Target: DUF5615 domain-containing protein, from Bacteria (possibly one domain of a longer chain).

Target sequence: MVAFLIDEDMPRSTARVLREAGYAAEDVRDVGLRGHSDADVFAYAQEHSFTVITADLGFANPLTYPLGSHAGIVVVRVPNEVSVARLNDELARALEELRNEELAGLLVIVEPGRMRIRRPPGPFIG

Starting binder sequence: SLRRHYYNLGYLLQILNEMRRDGALPFARKEAKLFKKLEKAVKNGDEETAEATKKAGFRVIRAYLEAKRKQ

Backbone model:
């Protein structure tokens, strides 16, 4: 079962919108992580096997958060002028497109009308 | 999968080394035990133990990071 941890730089409504769409989601502000560092958020996500959803490109750094090491990271990159409602809609649409995808270990970048997926390297054979 | 657990072993070892460098010995001792337990569970294919041990290892990391914030 996939559960999402919504980082503090996302709208407060995002966890609710995802729950209404049928996803398990928690906001960091509701689990005692208000004002905590990215490292604190990541460690909590690893402890609970949560896929992180964030607007912070720092979570896209594979030297800090190695592909394959986590339960998934989704970075939402939309222009600042995009409404909260549109941001939530773009995210929900992207997650629906990914419903058959195992998110563990993946980095997903969600942009208006598109998404990019980075995958861990496979085992070396030869 | 087993690849995911091997990646998490690497991360736990990285943070364990940071704990030792920082002189955070109670955290380091606890994490070292969890690292060895995780390593054994992964080697034996014991998925339930591996998942539980990974979660415990990250709980210690979170406590260590929180303790650093207060200093």
């Amino acid at each position: 079962m996939v559960a999402f941890l919504i980082d503090e730089d996302m709208p407060r409504s995002t966890a609710r919108v995802l729950r209404e769409a049928g996803y398990a989601a928690e906001d960091v502000r509701d689990v005692g992580l208000r004002g905590h560092s990215d490292a604190d958020v990541f460690a909590y996500a690893q402890e609970h096997s949560f896929t992180v959803i964030t607007a912070d490109l720092g979570f896209a750094n594979p030297l800090t958060y190695p592909l394959g090491s986590h339960a998934g990271i989704v970075v939402v990159r939309v222009p600042n002028e995009v409404s909260v409602a549109r941001l939530n809609d773009e995210l929900a649409r992207a997650l629906e497109e990914l419903r058959n995808e195992e998110l563990a270990g993946l980095l997903v970048i969600v942009e208006p009308g598109r998404m990019r997926i980075r995958r861990p390297p496979g085992p070396f054979i030869g | 999968s087993l690849r995911r657990h091997y990646y998490n072993l690497g991360y736990l070892l990285q943070i364990l080394n940071e704990m030792r460098r920082d002189g955070a010995l109670p955290f380091a001792r606890k994490e070292a035990k969890l690292f060895k337990k995780l390593e054994k569970a992964v080697k034996n294919g014991d998925e339930e133990t591996a998942e539980a041990t990974k979660k415990a290892g990250f709980r210690v990391i979170r406590a260590y990071l929180e303790a650093k914030r207060k200093q």

Everything said here about structure or binding is a computed prediction drawn from modelled complexes, not a laboratory measurement.

### Trial 1: Arg59→Gly + Glu66→Arg

Against the target, the Arg59→Gly + Glu66→Arg form was predicted to perform worse than the current lead, which was still the starting design. Both positions sit on the binder's helix 3. Arg59 had lain against the target's Glu47 and formed a salt bridge with it, while Glu66 only grazed the target's His36 and Asp40. The mutant could not be placed reliably, so its new contacts are unknown. Glycine has no side chain to offer Glu47, and that lost charge pairing probably mattered, though the two substitutions were not separated. The lead stayed as it was.

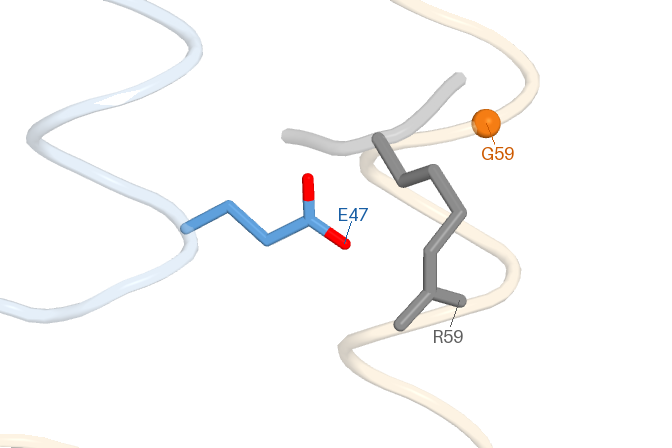
Arg59→Gly near the target's Glu47, with the old side chain in gray, the new one in orange and the target in blue. In every panel, a dashed line is a polar contact in that particular model; a bond that most other predictions lack is treated as absent in the text.

### Trial 2: Arg4→Glu + Arg69→Asp

Put simply, Arg4→Glu + Arg69→Asp was predicted to make this binder stick to the target less tightly. In the lead, Arg4 on helix 1 made only slight contact with the target's Ser49, Gly68, His70, Ala71 and Ala104. Arg69, near the end of helix 3, lightly touched the target's His36 and Asp40. No dependable pose came out for the mutant. One likely problem is charge: an aspartate at 69 would put a second negative group near Asp40. The pair was dropped, with no way to divide the blame.

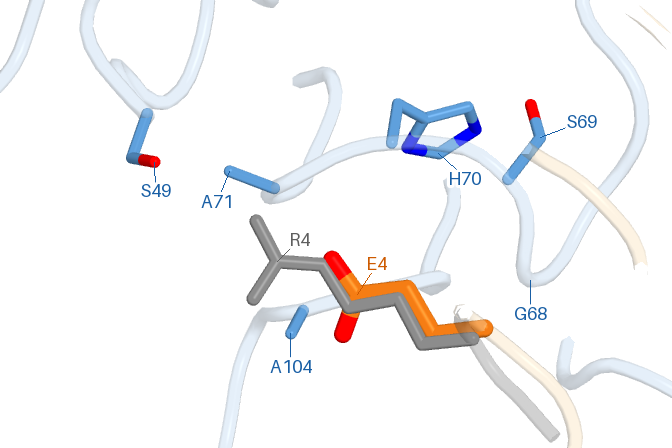
Arg4→Glu, laid onto the earlier design's pose, near the target's Ser49, Gly68, Ser69, His70, Ala71 and Ala104.

### Trial 3: Lys55→Glu + Arg69→Ile

Lys55→Glu + Arg69→Ile, compared with the current lead, was predicted to reduce affinity for the target. Lys55 on helix 3 had rested against the target's Glu47, and Arg69 was again the light neighbor of His36 and Asp40. The model did not settle on a trustworthy position for the mutant. Glutamate at 55 would bring like charge toward Glu47, and isoleucine at 69 cannot offer a positive charge to Asp40, so both changes plausibly hurt. Neither was kept.

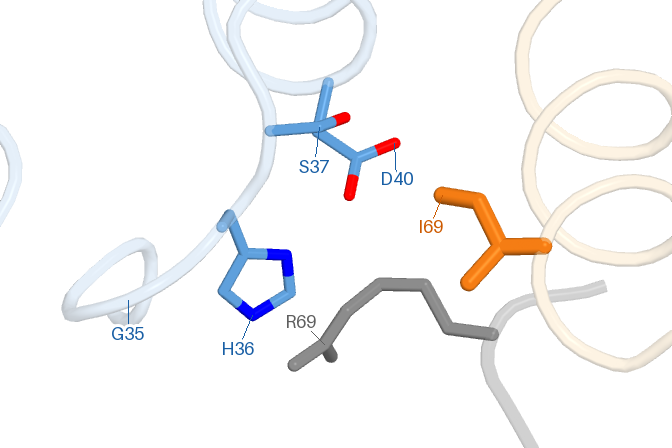
Arg69→Ile near the target's Gly35, His36, Ser37 and Asp40.

### Trial 4: Arg4→Asn + Tyr11→Glu

Following Arg4→Asn + Tyr11→Glu, this binder was predicted to bind the target more weakly. Arg4 was still only a marginal contact. Tyr11, further along helix 1, had its ring against the target's Phe42. The mutant's interface could not be modelled with confidence. Swapping an aromatic residue for a charged one beside a phenylalanine is a plausible cause, but the change at position 4 came with it and cannot be excluded. The lead remained the starting design.

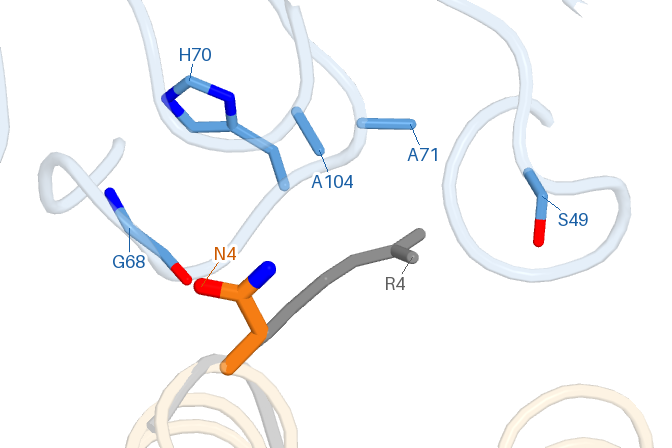
Arg4→Asn, laid onto the earlier design's pose, near the target's Ser49, Gly68, His70, Ala71 and Ala104.

### Trial 5: Arg4→Gln + Asn8→Leu

The binder was changed by Arg4→Gln + Asn8→Leu, both on helix 1, and what followed for predicted binding was enhancement. Gln4 settled against the target's Ser69, and its side chain hydrogen-bonded to the backbone of His70, where Arg4 had made only loose contact. Asn8 had hydrogen-bonded to the target's Gln46; Leu8 gave that up and leaned on Ser69 instead. Nearby, Tyr7 gained contact with Pro120 and a hydrogen bond to the backbone of Pro121, and Tyr11 reached Pro66. These gains probably outweighed the lost bond, though the two substitutions share the credit. Both were carried forward in a new lead.

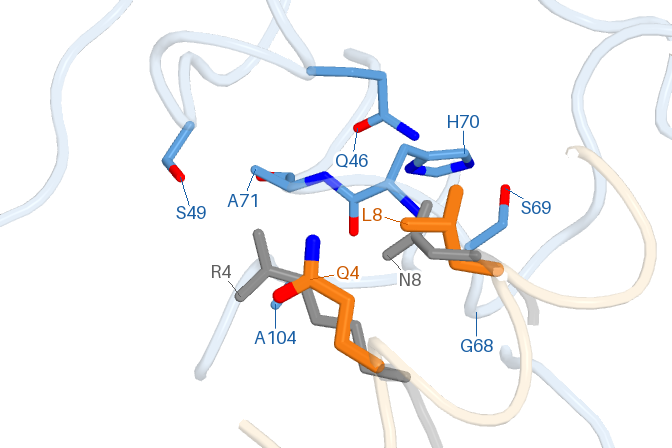
Arg4→Gln + Asn8→Leu near the target's Gln46, Ser49, Gly68, Ser69, His70, Ala71 and Ala104.

### Trial 6: Gln14→Arg + Ile61→Val

Introduced into the binder, Gln14→Arg + Ile61→Val gave a predicted affinity that was improved. Gln14, on helix 1, had scarcely reached the target's Leu63. Arg14 made a side-chain hydrogen bond to the backbone of that same residue. On helix 3, position 61 touched the target's Ala43 only lightly, both before and after. The longer, polar arginine is the more visible reason for the gain, but valine's share was not tested alone. Both substitutions joined the lead.

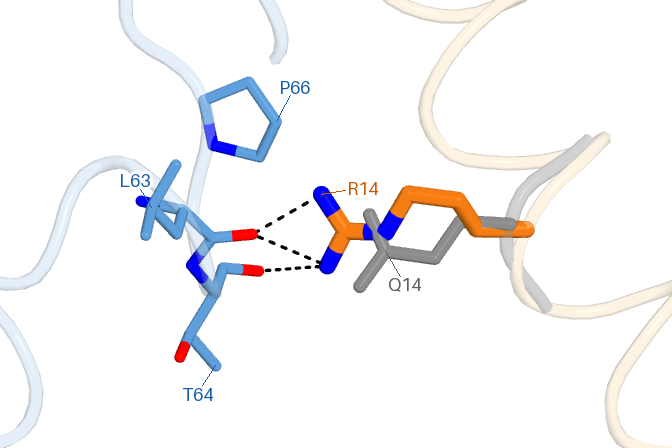
Gln14→Arg near the target's Leu63, Thr64 and Pro66.

### Trial 7: Arg62→Leu

Against the target, the Arg62→Leu form was predicted to perform far worse than the current lead. Arg62, on helix 3, lay along the target's Ala43 and Tyr44 and formed a salt bridge with Glu47. Leu62 kept the contacts with Ala43 and Tyr44 and even added Asp40, but it could not pair with Glu47. Tyr7 also lost its contact with Pro120. As this was a single substitution, the drop belongs to it, and the missing charge pairing is the likeliest reason. Arg62 stayed.

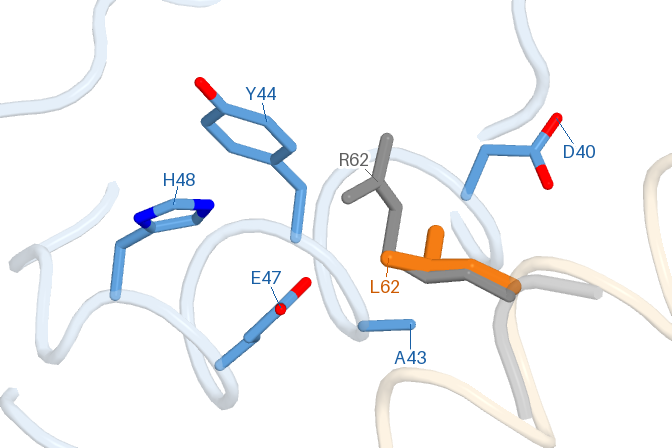
Arg62→Leu near the target's Asp40, Ala43, Tyr44, Glu47 and His48.

### Trial 8: Phe58→Leu + Arg62→Leu

Put simply, Phe58→Leu + Arg62→Leu was predicted to make this binder stick to the target much less tightly. Phe58, on helix 3, covered the target's Ala43, Gln46 and Glu47, next to the patch held by Arg62. The mutant gave no pose worth trusting. Losing the charge of Arg62 had already looked costly by itself, so this result says little about whether leucine can stand in for phenylalanine at 58. The lead was unchanged.

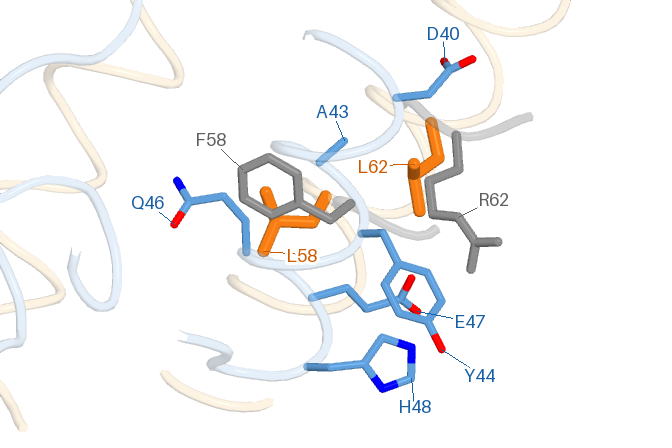
Phe58→Leu + Arg62→Leu near the target's Asp40, Ala43, Tyr44, Gln46, Glu47 and His48.

### Trial 9: Tyr7→His + Arg14→Met

Tyr7→His + Arg14→Met, compared with the current lead, was predicted to reduce affinity for the target sharply. Tyr7, on helix 1, sat against the target's Gly68, Ser69 and Pro120 and hydrogen-bonded to the backbone of Pro121. His7 kept only Gly68 and Ser69. Met14 lost Arg14's hydrogen bond to the backbone of Leu63, leaving faint contact with Leu63 and Thr64. A smaller ring at 7 and a nonpolar chain at 14 each removed something, and the trial cannot rank the two losses. Both were discarded.

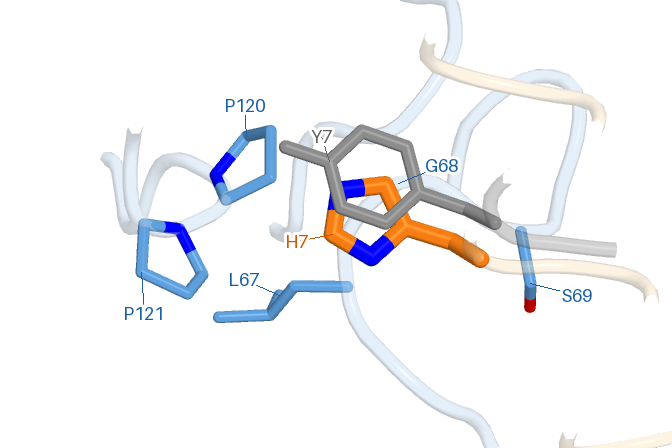
Tyr7→His near the target's Leu67, Gly68, Ser69, Pro120 and Pro121.

### Trial 10: Leu8→Tyr + Phe58→Asp

Following Leu8→Tyr + Phe58→Asp, this binder was predicted to bind the target far more weakly. By now Leu8 made only light contact with the target's Gln46 and Ser69, while Phe58 still covered Ala43, Gln46 and Glu47. The modelled complex was too uncertain to read new contacts from. A negatively charged aspartate near Glu47, in place of a large aromatic ring, is the more obvious suspect, but the bulkier residue at 8 may have contributed. The lead held.

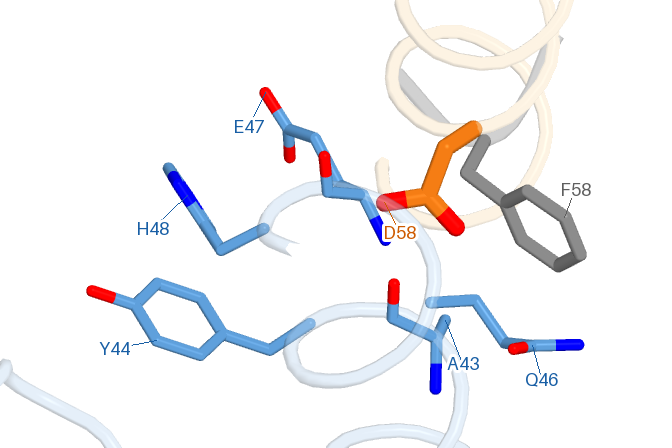
Phe58→Asp, laid onto the earlier design's pose, near the target's Ala43, Tyr44, Gln46, Glu47 and His48.

### Trial 11: Tyr7→Trp + Arg62→Leu

The binder was changed by Tyr7→Trp + Arg62→Leu, and what followed for predicted binding was severe impairment. Tyr7 had its contacts with the target's Gly68, Ser69 and Pro120 and its bond to the backbone of Pro121; Arg62 had its salt bridge with Glu47. No firm pose emerged for the mutant. Arg62→Leu alone had already been predicted to do great harm, so that substitution could explain the result, and the effect of tryptophan at 7 stays open. Neither was adopted.

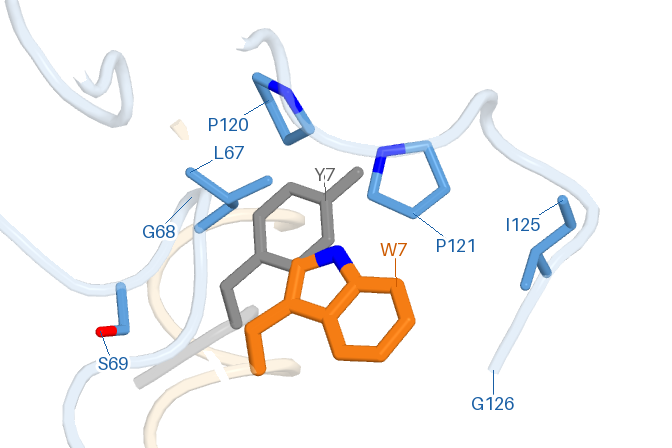
Tyr7→Trp near the target's Leu67, Gly68, Ser69, Pro120, Pro121, Ile125 and Gly126.

### Trial 12: Arg3→Leu + Arg14→Trp

Introduced into the binder, Arg3→Leu + Arg14→Trp gave a predicted affinity that was badly compromised. Both residues lie on helix 1, and in the lead each side chain hydrogen-bonded to the target's backbone: Arg3 at Pro121 and Arg14 at Leu63. The mutant's placement was unclear. Leucine cannot form such a bond, and tryptophan is much bulkier and uncharged, so losing both polar contacts is a reasonable explanation. Which loss weighed more is unknown, and both arginines were retained.

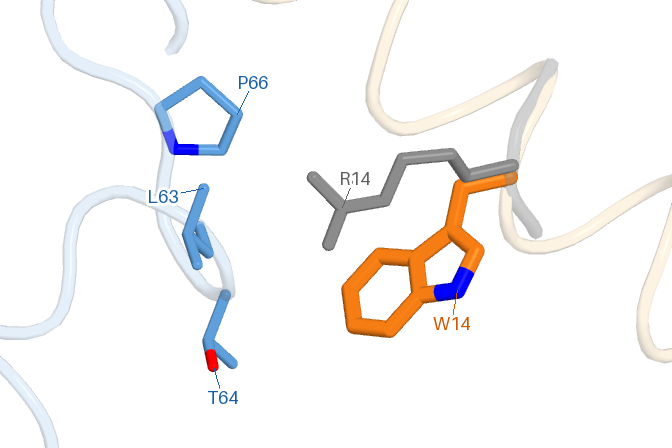
Arg14→Trp, laid onto the earlier design's pose, near the target's Leu63, Thr64 and Pro66.

### Trial 13: Tyr11→Ile + Leu65→Phe

Against the target, the Tyr11→Ile + Leu65→Phe form was predicted to perform far worse than the current lead. Tyr11 on helix 1 touched the target's Phe42 and Pro66, and Leu65 on helix 3 rested on Ala39 and Asp40. The mutant yielded no well-defined interface. Isoleucine is greasy but lacks an aromatic ring, while phenylalanine may be too large beside Ala39. Either could be at fault, and the lead went on unaltered.

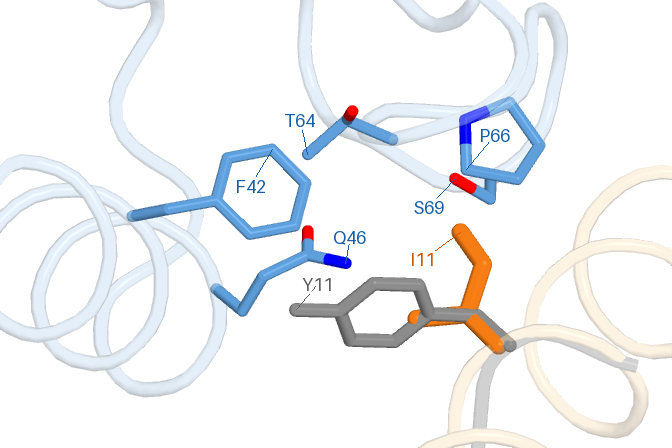
Tyr11→Ile, laid onto the earlier design's pose, near the target's Phe42, Gln46, Thr64, Pro66 and Ser69.

### Trial 14: Lys54→His + Leu65→Asn

Put simply, Lys54→His + Leu65→Asn was predicted to make this binder stick to the target much less tightly. Lys54, on helix 3, hydrogen-bonded to the target's Ser49 and to the backbone of Gln46. Leu65 supplied the nonpolar contact with Ala39 and Asp40. The mutant could not be positioned with any certainty. Histidine is shorter than lysine, and asparagine is polar where leucine was greasy, so both sites may have suffered. Both originals were kept.

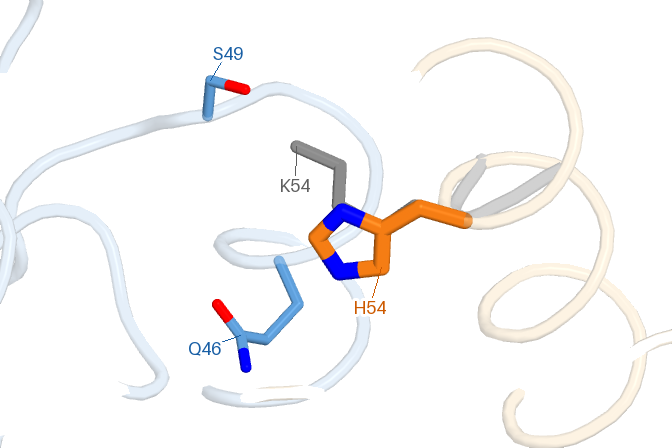
Lys54→His, laid onto the earlier design's pose, near the target's Gln46 and Ser49.

### Trial 15: Gln4→Tyr

Gln4→Tyr, compared with the current lead, was predicted to enhance affinity for the target. Gln4, on helix 1, had been holding the backbone of the target's His70 through a hydrogen bond. Tyr4 gave up that bond and lay against Ser69 and His70 instead. A broad aromatic surface beside His70 seems to have been worth more than the single polar contact. Because nothing else changed, the gain belongs to this substitution, and Tyr4 entered the new lead.

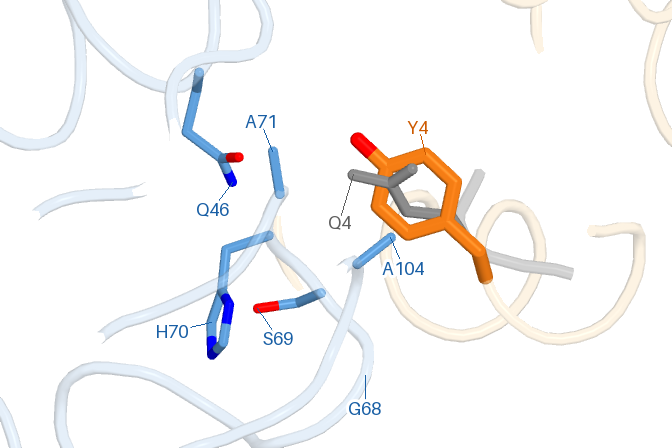
Gln4→Tyr near the target's Gln46, Gly68, Ser69, His70, Ala71 and Ala104.

### Trial 16: Tyr11→Thr

Following Tyr11→Thr, this binder was predicted to bind the target far more weakly. Tyr11 had been touching the target's Phe42, Pro66 and Ser69. Thr11 kept only Ser69, through a hydrogen bond. Phe58 picked up contact with Ala43, but Arg14 lost its bond to the backbone of Leu63. The small threonine probably could not fill the space of the aromatic ring, and here the substitution stood alone. Tyr11 was kept.

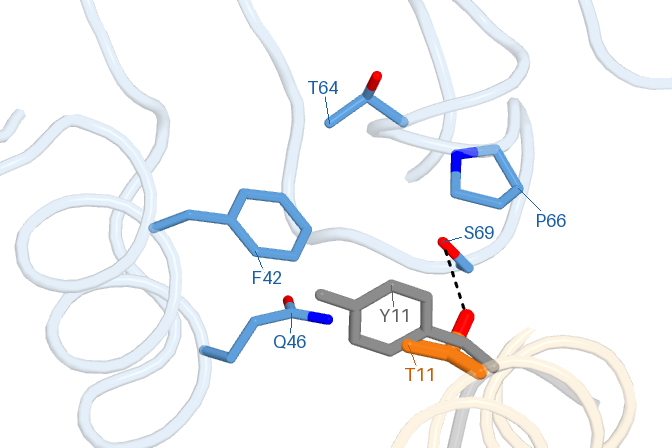
Tyr11→Thr near the target's Phe42, Gln46, Thr64, Pro66 and Ser69.

### Trial 17: Tyr4→Ser + Glu51→Leu

The binder was changed by Tyr4→Ser + Glu51→Leu, and what followed for predicted binding was severe impairment. Tyr4's contacts with the target's Ser69 and His70 shrank to a faint touch on Gly68. On helix 3, Glu51 had hydrogen-bonded to Ser49, and Leu51 found no lasting partner. The bonds from Arg14 to the backbone of Leu63 and from Lys54 to the backbone of Gln46 also vanished. A tiny residue at 4 and a nonpolar one at 51 both fit the loss, in unknown shares. Both were rejected.

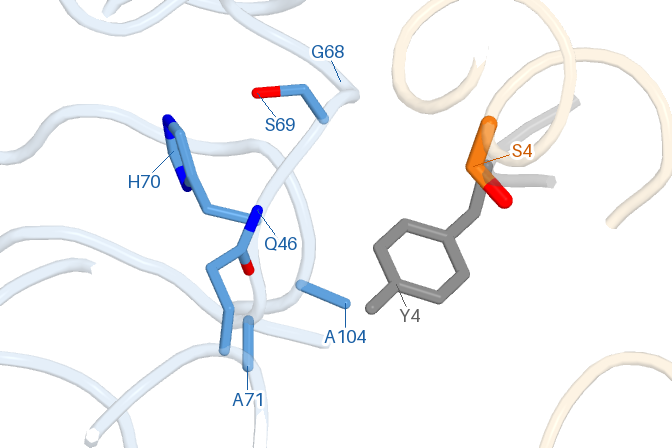
Tyr4→Ser near the target's Gln46, Gly68, Ser69, His70, Ala71 and Ala104.

### Trial 18: Tyr4→Gln + Leu12→Phe

Introduced into the binder, Tyr4→Gln + Leu12→Phe gave a predicted affinity that was badly compromised. Gln4 still touched the target's Ser69 and regained the hydrogen bond to the backbone of His70. Position 12, on helix 1, had no steady contact with the target in either form. Leu8, Arg14 and Phe58 even gained contacts, with Ser69, Thr64 and Phe42 respectively. The contacts therefore do not explain so large a drop. Losing the tyrosine probably accounts for part of it. The lead stayed put.

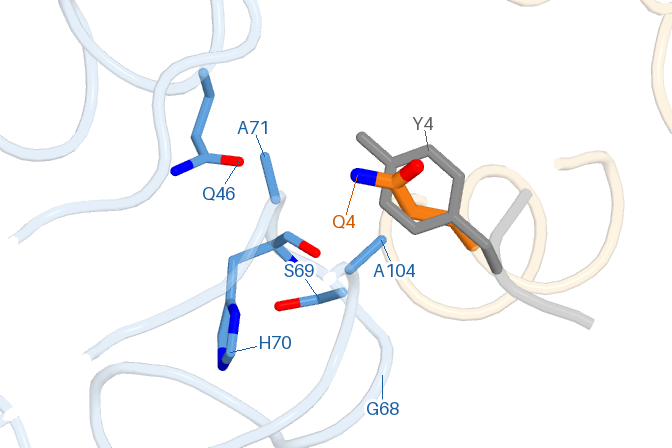
Tyr4→Gln near the target's Gln46, Gly68, Ser69, His70, Ala71 and Ala104.

### Trial 19: Tyr4→Gln + Arg20→Lys

Against the target, the Tyr4→Gln + Arg20→Lys form was predicted to perform worse than the current lead. Gln4 once more bonded to the backbone of the target's His70 but lost the contact with Ser69. Position 20, late in helix 1, met the target steadily in neither form. Tyr6 gained Phe124 and Phe58 gained Ala43, without rescuing the prediction. Losing the aromatic ring at 4 is the likeliest reason, in line with the gain when tyrosine first arrived there. The substitutions were not kept.

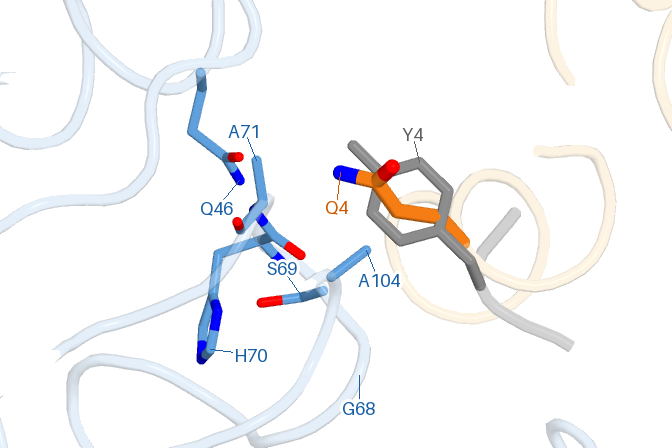
Tyr4→Gln near the target's Gln46, Gly68, Ser69, His70, Ala71 and Ala104.

### The final design

The best design overall was the lead set by Gln4→Tyr. It differs from the start by Arg4→Tyr, Asn8→Leu, Gln14→Arg and Ile61→Val, and its predicted binding is far better.

Final binder sequence: SLRYHYYLLGYLLRILNEMRRDGALPFARKEAKLFKKLEKAVKNGDEETAEATKKAGFRVVRAYLEAKRKQ

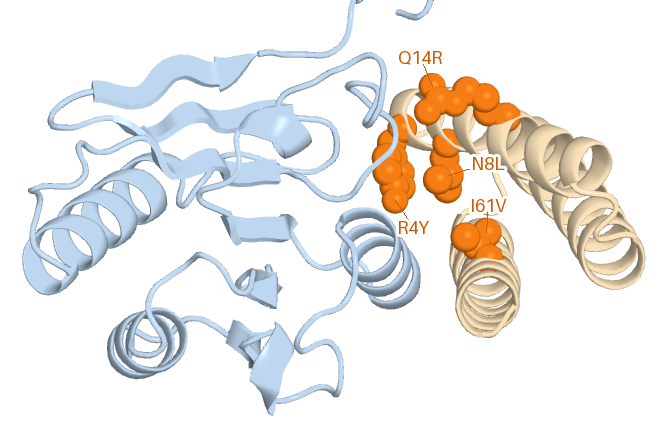
The whole final complex, with the target in pale blue, the binder in pale orange and the side chains that differ from the start as orange spheres.

### What this target wants from a binder

The predictions favor a two-helix grip. Helix 1 works mostly along the target's loops around Leu63 to His70 and Pro120 to Pro121, and helix 3 runs beside the target's helix from Ala39 to Glu47.

On helix 1, the predictions favor aromatic residues at 4 and 11. Tyrosine beat glutamine at 4 in a direct swap, and threonine at 11 was very costly by itself. Tyrosine also looks right at 7, though its replacements were only tried alongside other changes. Arginine suits 14, where it can reach the backbone of Leu63; methionine and tryptophan came out far worse, each with a partner. Leucine at 8 arrived in a winning pair, so its own worth is unproven.

On helix 3, positive charge facing the target's Glu47 matters most clearly at 62, where leucine alone did great damage despite keeping its nonpolar contacts. Arginine at 59 and lysine at 55 fit the same idea, with less certainty. Lysine at 54 and glutamate at 51 offer hydrogen bonds to the Gln46 and Ser49 region, phenylalanine at 58 gives broad cover, and leucine at 65 suits the small Ala39. Each of these was challenged only in combination. Arginine at 69 can pair with Asp40.

What the predictions advise against is negative charge near Glu47 or Asp40, small residues where the tyrosines at 4 and 11 sit, and trading Arg62 for a greasy side chain. They also caution that counting contacts is not enough: some mutants gained several and were still predicted to bind less well.